The target, a DUF2017 family protein from an Actinomycetota bacterium (possibly a single domain of it): MGDDAKRGFGTTVTSHGPVTRNEDGTYILNVERSDRELLNQLFGQFREVLTDGQDSDTVKRLFPTAYHQDPAHDEEYQRLMRSELLTSHVHSIDHVRELIERTSNDDVLTLAQADLDALMKSTNGIRLLLGTLLAVSEDDHDDIDESDPTFGQHQLYGYLGWLLDWMVTAQAGIFPVTDDSPG

The starting binder, a 125-residue nanobody: QVQLQESGGGLVQAGGSLRLSCAASGRTISNYAMGWFRQAPGKEREFVATISGISDSTYYTDSVKGRFTISRDNAKNTVYLQMNSLKPDDTAVYYCAAIVSVFRRYTIEENYDYWGQGTQVTVSS

Structure prediction before any mutation:
Amino acid sequence: MGDDAKRGFGTTVTSHGPVTRNEDGTYILNVERSDRELLNQLFGQFREVLTDGQDSDTVKRLFPTAYHQDPAHDEEYQRLMRSELLTSHVHSIDHVRELIERTSNDDVLTLAQADLDALMKSTNGIRLLLGTLLAVSEDDHDDIDESDPTFGQHQLYGYLGWLLDWMVTAQAGIFPVTDDSPG
Amino acid sequence: QVQLQESGGGLVQAGGSLRLSCAASGRTISNYAMGWFRQAPGKEREFVATISGISDSTYYTDSVKGRFTISRDNAKNTVYLQMNSLKPDDTAVYYCAAIVSVFRRYTIEENYDYWGQGTQVTVSS
């Protein structure tokens, strides 16, 4: 890949993947610095969506319906809980952004459990917003053509899902099957 | 916050080529989705091309596929539209636009946050 190519979302081929668990209960995030910079920008955009577009259809989809048979109570629940749920997301985003910015010169990031939790929560939030935009279902086998206007967003959705799966696997102490060796 | 300025428009004969530039100022646009739209006299503004900020993937309206190429130069904070095999039907004011958020569709005019003032392209028969 030449220097003028936009950084595609790639998988680092390693025997342990981009997120691993240390014996002391901390974790290592080993992705390229350009990927960490992209993640920080995405978290910033996510923060802006949460703080500037509170009433948009996109933000409302972050909050599942609690009283679907009683719309009046569901609207009251959503209004009462929205500020708290949004604040929780913003807190996690600010946590992760501060972590990434203070470690920008490190080759890899060491994550405490709270760091991983914030990263997983914020990454999943972005995936939910993208998934809703792209109308992706878990059973969808559609191959997206490179000429589709949402191709880049689909690649991002896949990359974040891949990263999240590795974070979940590392937290559980399970290694995904990535070569001929049994995990 | 982001200001976009188109340039490179002009008069060109059918079959000719022209390259439009869209210089951005105020912020780096390297991760923004960028688009080109055009408006012919008496017509509504229509989508022409877009380039994603996250993978540089491109998308074109059918009438320009194979003739137009959108690209970006992040060092110059500039987006280009190379227009080849121009037809009289390509005559329009061409606008550059930017979307900050990855959470919006890039072919929908109403989703674009920042717009340039436009540059005239006239293709003579």

The site was a largely helical patch of the target, where greasy residues such as Leu42, Phe46, Ile126, Leu129 and Leu130 lay near the polar Gln41, Gln45 and Gln153, bordered by a loop around Pro149. The nanobody met it with all three of its binding loops: CDR1 through position 31, CDR2 through positions 54 to 59, and CDR3 through positions 100 to 107. Residues are numbered sequentially along each chain, without an antibody numbering scheme. Every structure and outcome here was computed, and none was measured.

Round 1 made two edits to the starting binder, asparagine 31 to threonine and isoleucine 54 to methionine. Set against the start, the variant was predicted to bind tighter, and it became the current lead. In CDR1, Thr31 stayed against the target's Gln41 but gave up the hydrogen bond that asparagine had made. In CDR2, Ile54 had rested on the target's Gly152, Gln153 and Leu156, whereas Met54 reached Leu38 and Leu42. The binder's Ser57 also lost touch with the target's Phe151. A flexible, greasy side chain suits a pair of leucines, though neither edit could be credited alone.

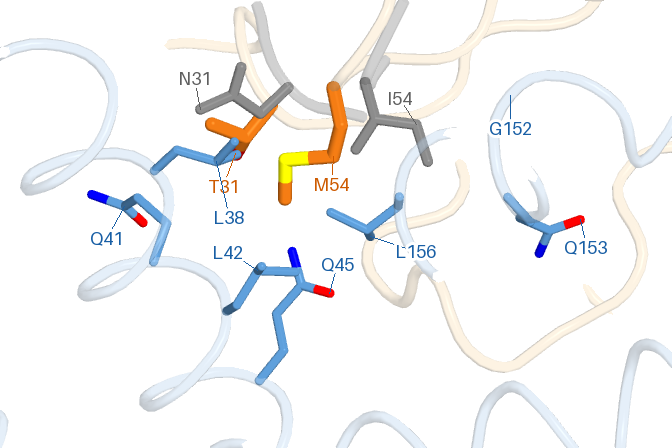
Asparagine 31 to threonine and isoleucine 54 to methionine, with old side chains in gray, new ones in orange, and target residues including Leu38, Gln41 and Leu42 in blue. Dashes in these pictures mark polar contacts in a single prediction; the description keeps to bonds found in a majority of the models.

Round 2 changed serine 101 to tyrosine and arginine 104 to histidine, both in CDR3. Predicted affinity was far lower than the current lead's. Ser101 had only grazed the target's Gln45 and Val49, while Arg104 had hydrogen-bonded to the target's Gln54 and, through its backbone, to Gln153. The variant could not be placed reliably on the target. Tyrosine's bulk, histidine's shorter reach or both may have been responsible.

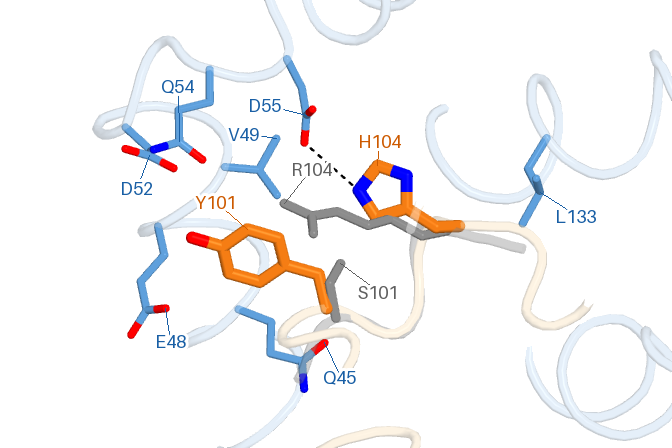
Serine 101 to tyrosine and arginine 104 to histidine, near the target's Gln45, Val49, Gln54 and Asp55.

Round 3 tried tyrosine 106 to serine. Under this edit, modelled affinity fell sharply. Tyr106 had lain against the target's Gln153, and with serine no dependable complex emerged. That modest contact hardly explained so large a loss, so the ring may also have helped hold CDR3 in shape.

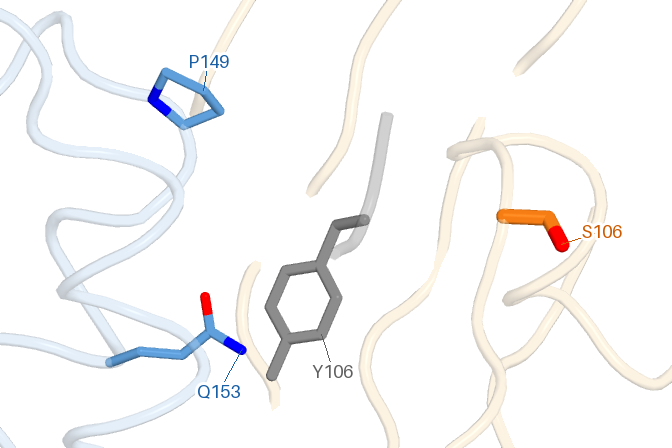
Tyrosine 106 to serine, laid onto the earlier design's pose beside the target's Pro149 and Gln153.

Round 4 took arginine 104 to isoleucine, which was flagged as a large predicted loss of affinity. Again the model found no convincing way to dock the binder. Isoleucine cannot replace arginine's side-chain hydrogen bond to the target's Gln54, and this single edit suggested that the position needed a long, polar side chain.

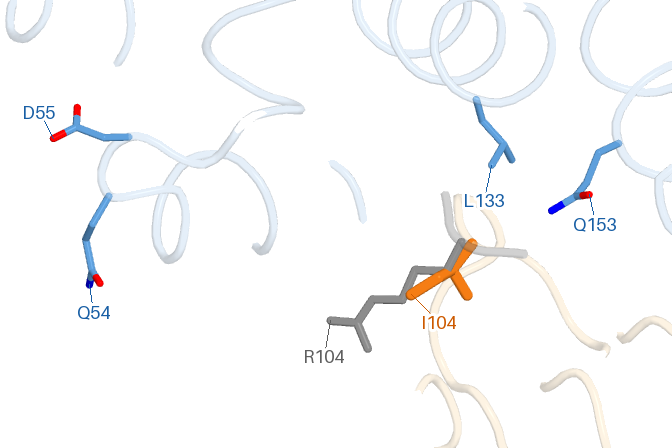
Arginine 104 to isoleucine, with the target's Gln54, Asp55, Leu133 and Gln153.

In round 5, valine 102 to leucine was engineered into the current lead, and it loosened predicted binding. Val102 had made backbone hydrogen bonds to the target's Gln45 and Gln153. Leucine kept both and added contact with Leu42, so the contacts did not explain the decline. An extra hydrophobic contact was no guarantee of a better design.

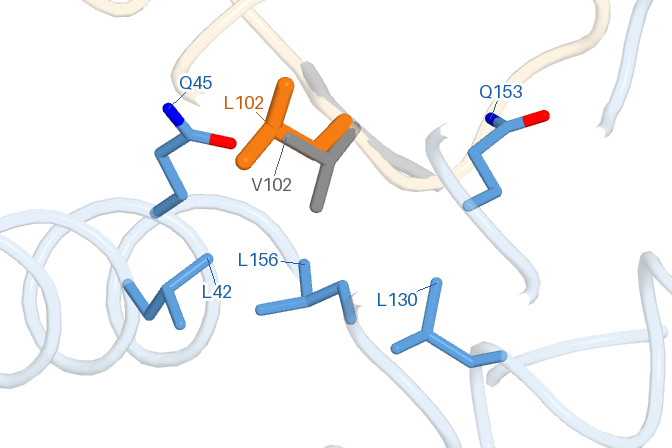
Valine 102 to leucine, among the target's Leu42, Gln45, Leu130 and Gln153.

Round 6 changed valine 102 to proline, and this variant was predicted to bind more weakly than the current lead. Pro102 pressed against the target's Leu42 and Gln45 and kept the backbone hydrogen bond to Gln153, but lost the one to Gln45. Proline has no backbone NH to donate, which probably contributed. Since leucine had kept that bond and also fallen behind, valine's compact shape may have mattered too.

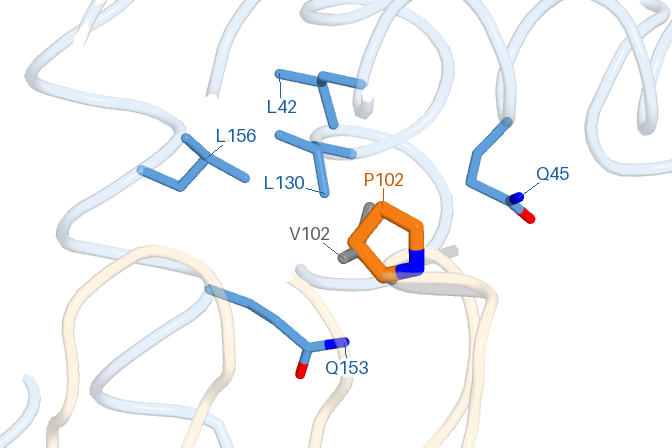
Valine 102 to proline, with the target's Leu42, Gln45 and Gln153.

Round 7 swapped phenylalanine 103 to methionine. The variant's computed affinity came out far below the current lead's. At the heart of the CDR3 interface, Phe103 had nestled among the target's Gln45, Phe46, Val49, Ile126, Leu129 and Leu130. With methionine, the binder's position became uncertain. Greasiness alone was apparently not enough for a pocket that had held a broad, rigid ring.

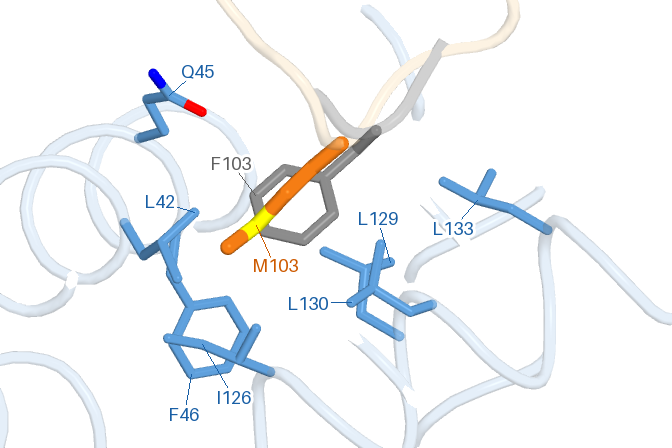
Phenylalanine 103 to methionine, surrounded by the target's Phe46, Ile126, Leu129 and Leu130.

Round 8 paired serine 55 to alanine with arginine 105 to aspartate. With these edits, expected affinity moved downward. The binder's Ser55 had brushed the target's Gly152 and Gln155, and alanine touched Phe9 instead. Arg105 had leaned on the target's Leu133, which aspartate scarcely reached. Arginine's long carbon stem can cover a leucine in a way that a short acid cannot, a plausible cause, although the two edits were not separated.

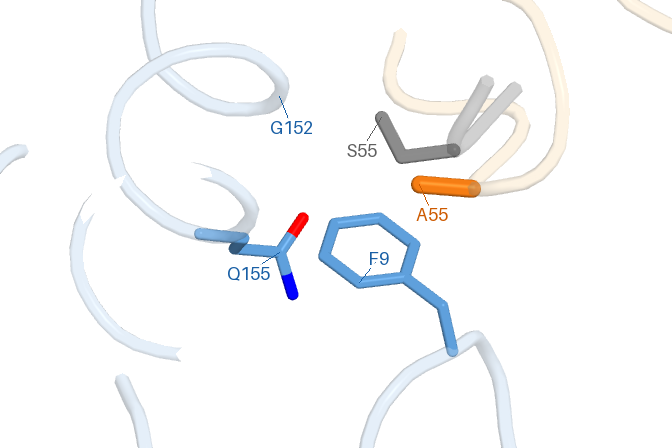
Serine 55 to alanine, beside the target's Phe9, Gly152 and Gln155.

Round 9 changed methionine 54 to phenylalanine. It registered as a predicted gain in affinity, and the variant became the current lead. Phe54 kept methionine's contacts with the target's Leu38 and Leu42 and added Leu156, so the broad ring seemed to cover this leucine patch more completely. Elsewhere, the binder's Thr31 gained a hydrogen bond to the target's Gln41, and its Val102 came into contact with Leu130.

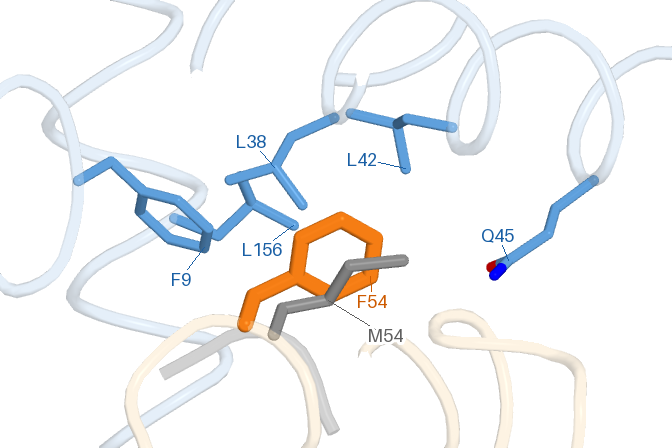
Methionine 54 to phenylalanine, with the target's Leu38, Leu42 and Leu156.

Round 10 revisited valine 102 to proline, now alongside Phe54. Introduced into this lead, the edit again weakened modelled binding. Proline traded valine's contacts with the target's Leu130 and Leu156 for Leu42 and Gln45, and kept only the backbone hydrogen bond to Gln153. The binder's Val100 also lost its backbone hydrogen bond to Gln45, though it now rested against that residue. Proline appeared to disturb how this stretch of CDR3 held the glutamine.

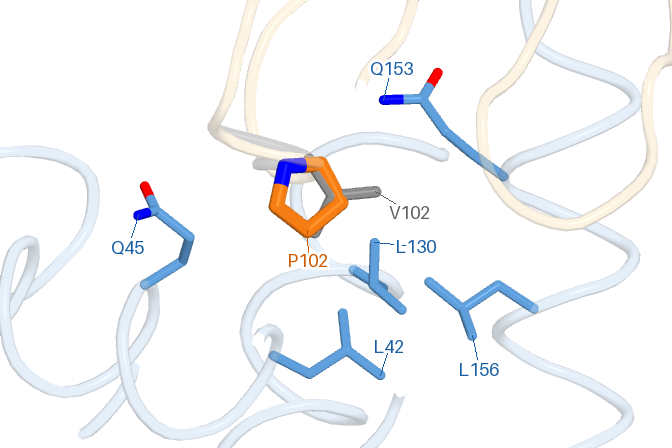
Valine 102 to proline, shown with the target's Leu42, Gln45, Leu130, Gln153 and Leu156.

Round 11 tried phenylalanine 54 to arginine. Against the current lead, the variant was predicted to bind far more weakly. Arg54 formed a salt bridge with the target's Asp35 and still touched Leu38, but left Leu42 and Leu156. The binder shifted on the target, pulling its Val102 away from Leu130 and its Phe103 away from Phe46 and Val49. The new charge pair seemed a poor trade for hydrophobic contact in both CDR2 and CDR3.

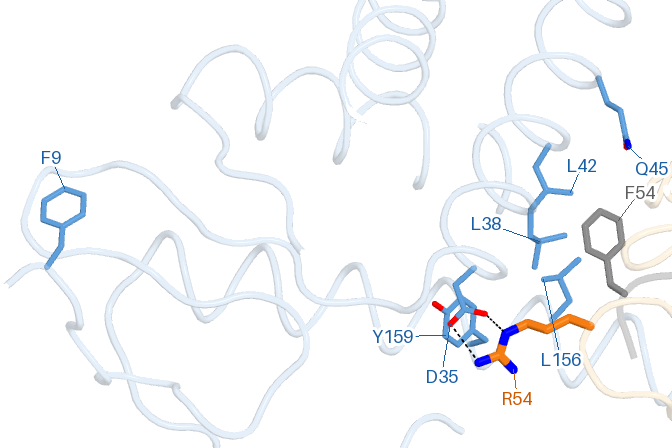
Phenylalanine 54 to arginine, with the target's Asp35, Leu38, Leu42 and Leu156.

Round 12 combined serine 52 to arginine with serine 101 to asparagine. Predicted affinity was much lower than the current lead's. Both serines had made only glancing contact, Ser52 with the target's Gly152 and Ser101 with Gln45 and Val49, yet the variant had no trustworthy placement. A small residue with little contact may still have no room to grow. Which edit did the damage remained unknown.

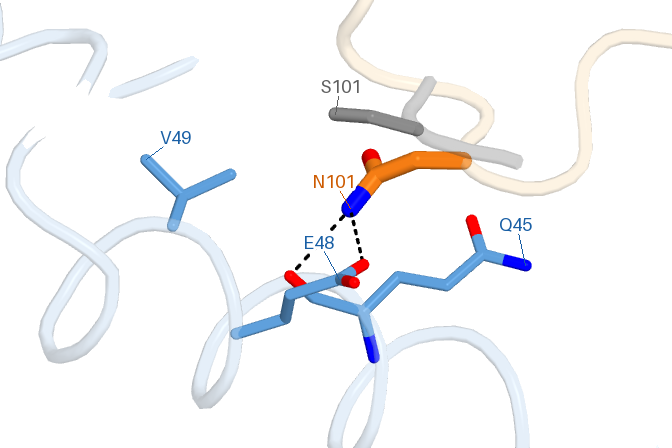
Serine 101 to asparagine, next to the target's Gln45, Glu48 and Val49.

Round 13 changed arginine 105 to lysine, and computed affinity went down. Lysine kept the positive charge and lay against the target's Leu133 just as arginine had, so the contacts offered no explanation. Arginine's broader, flatter tip may simply have fitted better.

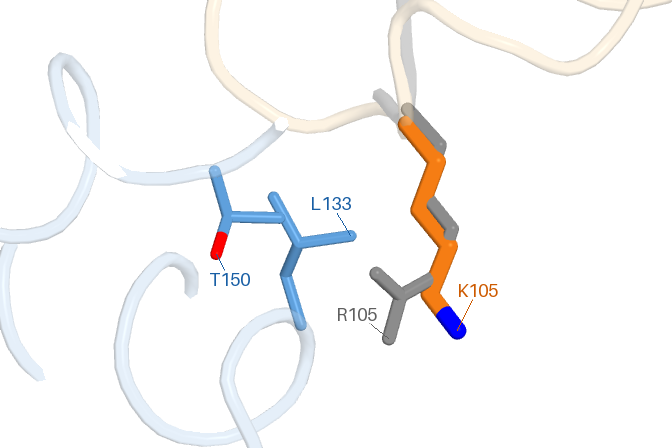
Arginine 105 to lysine, near the target's Leu133 and Thr150.

Round 14 took serine 55 to threonine. The edit was flagged as a predicted affinity gain, and the variant became the current lead. In the outgoing lead, the binder's Ser55 had hydrogen-bonded to the target's Gln155. Threonine instead sat snugly against Gly152 and Gln155, while the binder's Val102 lost its contact with Leu130. A glycine leaves room on a helix surface, and threonine's extra methyl group may have filled it well enough to outweigh those losses.

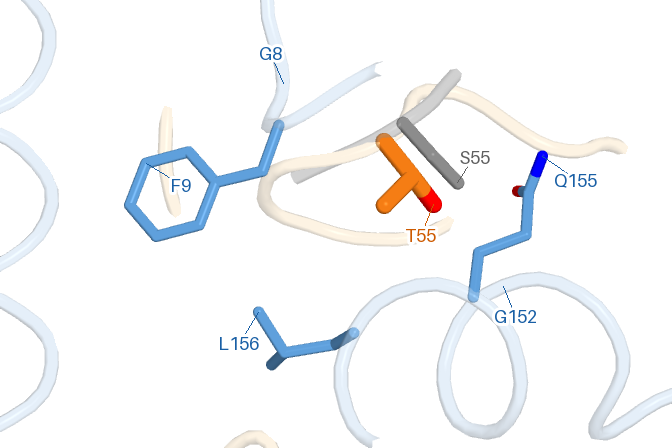
Serine 55 to threonine, with the target's Gly152, Gln155 and Leu156.

Round 15 put threonine 31 to serine into the current lead, which left predicted binding about the same. Thr31 had simply rested against the target's Gln41. Serine kept that contact and added hydrogen bonds to Gln41 and Gln45, but the binder's Arg104 lost a salt bridge that it made in the lead with the target's Asp55. The changes may have offset each other, and threonine stayed.

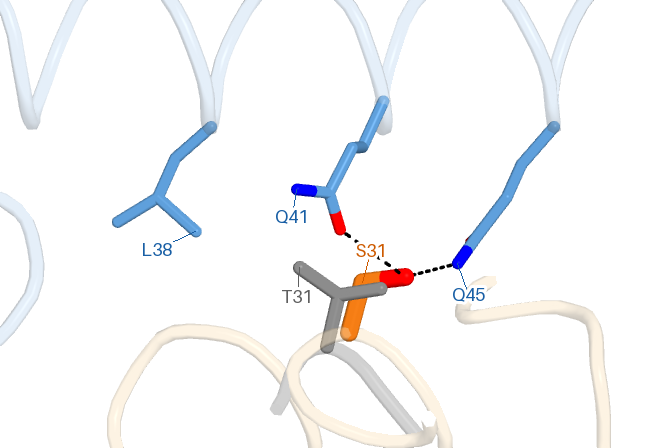
Threonine 31 to serine, beside the target's Leu38, Gln41 and Gln45.

Round 16 changed phenylalanine 103 to tyrosine. Compared with the current lead, this variant was expected to bind far more weakly. It added only a hydroxyl to the ring held among the target's Phe46, Val49, Ile126, Leu129 and Leu130, yet the complex could no longer be modelled with confidence. Together with the methionine result, this suggested a pocket particular about shape, with little tolerance for a buried polar group.

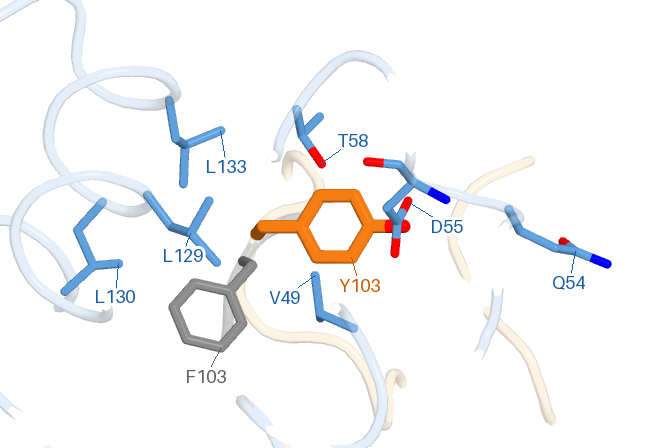
Phenylalanine 103 to tyrosine, laid onto the earlier design's pose near the target's Val49, Leu129, Leu130 and Leu133.

Round 17 made the edits threonine 31 to tyrosine and phenylalanine 54 to aspartate. The variant's modelled affinity was far lower than the current lead's. Tyr31 kept contact with the target's Gln41, reached Glu37 and Leu38, and hydrogen-bonded to Glu37. In the lead, Phe54 had by now settled against the target's Phe9, Leu38, Gln41, Leu42 and Gln45, with a backbone-to-backbone hydrogen bond to Gly8. Asp54 retained only Leu38, and the salt bridge from the binder's Arg104 to the target's Asp55 disappeared. A charge on the greasy patch was the likelier culprit, echoing arginine at this position, but the tyrosine was never tested alone.

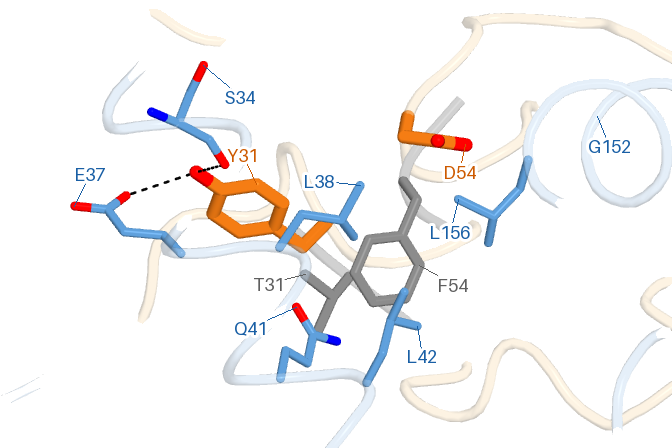
Threonine 31 to tyrosine and phenylalanine 54 to aspartate, with the target's Glu37, Leu38, Gln41 and Leu42.

The best design overall was the lead from round 14, carrying asparagine 31 to threonine, isoleucine 54 to phenylalanine (by way of methionine) and serine 55 to threonine. It was predicted to bind far better than the start, with a confidently modelled interface.

Its sequence: QVQLQESGGGLVQAGGSLRLSCAASGRTISTYAMGWFRQAPGKEREFVATISGFTDSTYYTDSVKGRFTISRDNAKNTVYLQMNSLKPDDTAVYYCAAIVSVFRRYTIEENYDYWGQGTQVTVSS

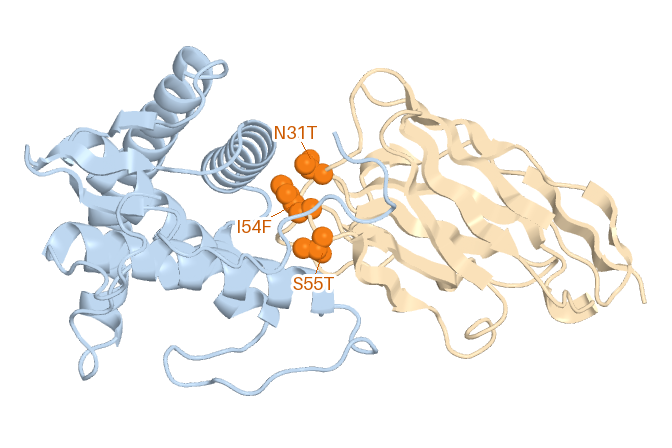
The whole final complex, with the target in pale blue, the binder in pale orange, and the side chains that differ from the start as orange spheres.

For this target, the predictions favored two hydrophobic anchors on the binder: Phe103 in the pocket lined by the target's Phe46, Val49, Ile126, Leu129 and Leu130, and Phe54 over its Phe9, Leu38 and Leu42. Around the first, they favored CDR3 as it started, with compact Val102 and its backbone bonds to the target's Gln45 and Gln153, long, charged Arg104 reaching Asp55, Arg105 along Leu133, and the Tyr106 ring against Gln153. Beside the second, they preferred threonine at binder position 55, against the target's Gly152 and Gln155, while position 31 accepted either threonine or serine.

The predictions argued against a charge at binder position 54, methionine or tyrosine at 103, leucine or proline at 102, shorter replacements for either arginine, and serine at 106. They also hinted that Ser52 and Ser101 were best left small, although those were only changed in paired edits. On the whole, they favored close-fitting side chains on the target's greasy patches over new hydrogen bonds or salt bridges at their edges.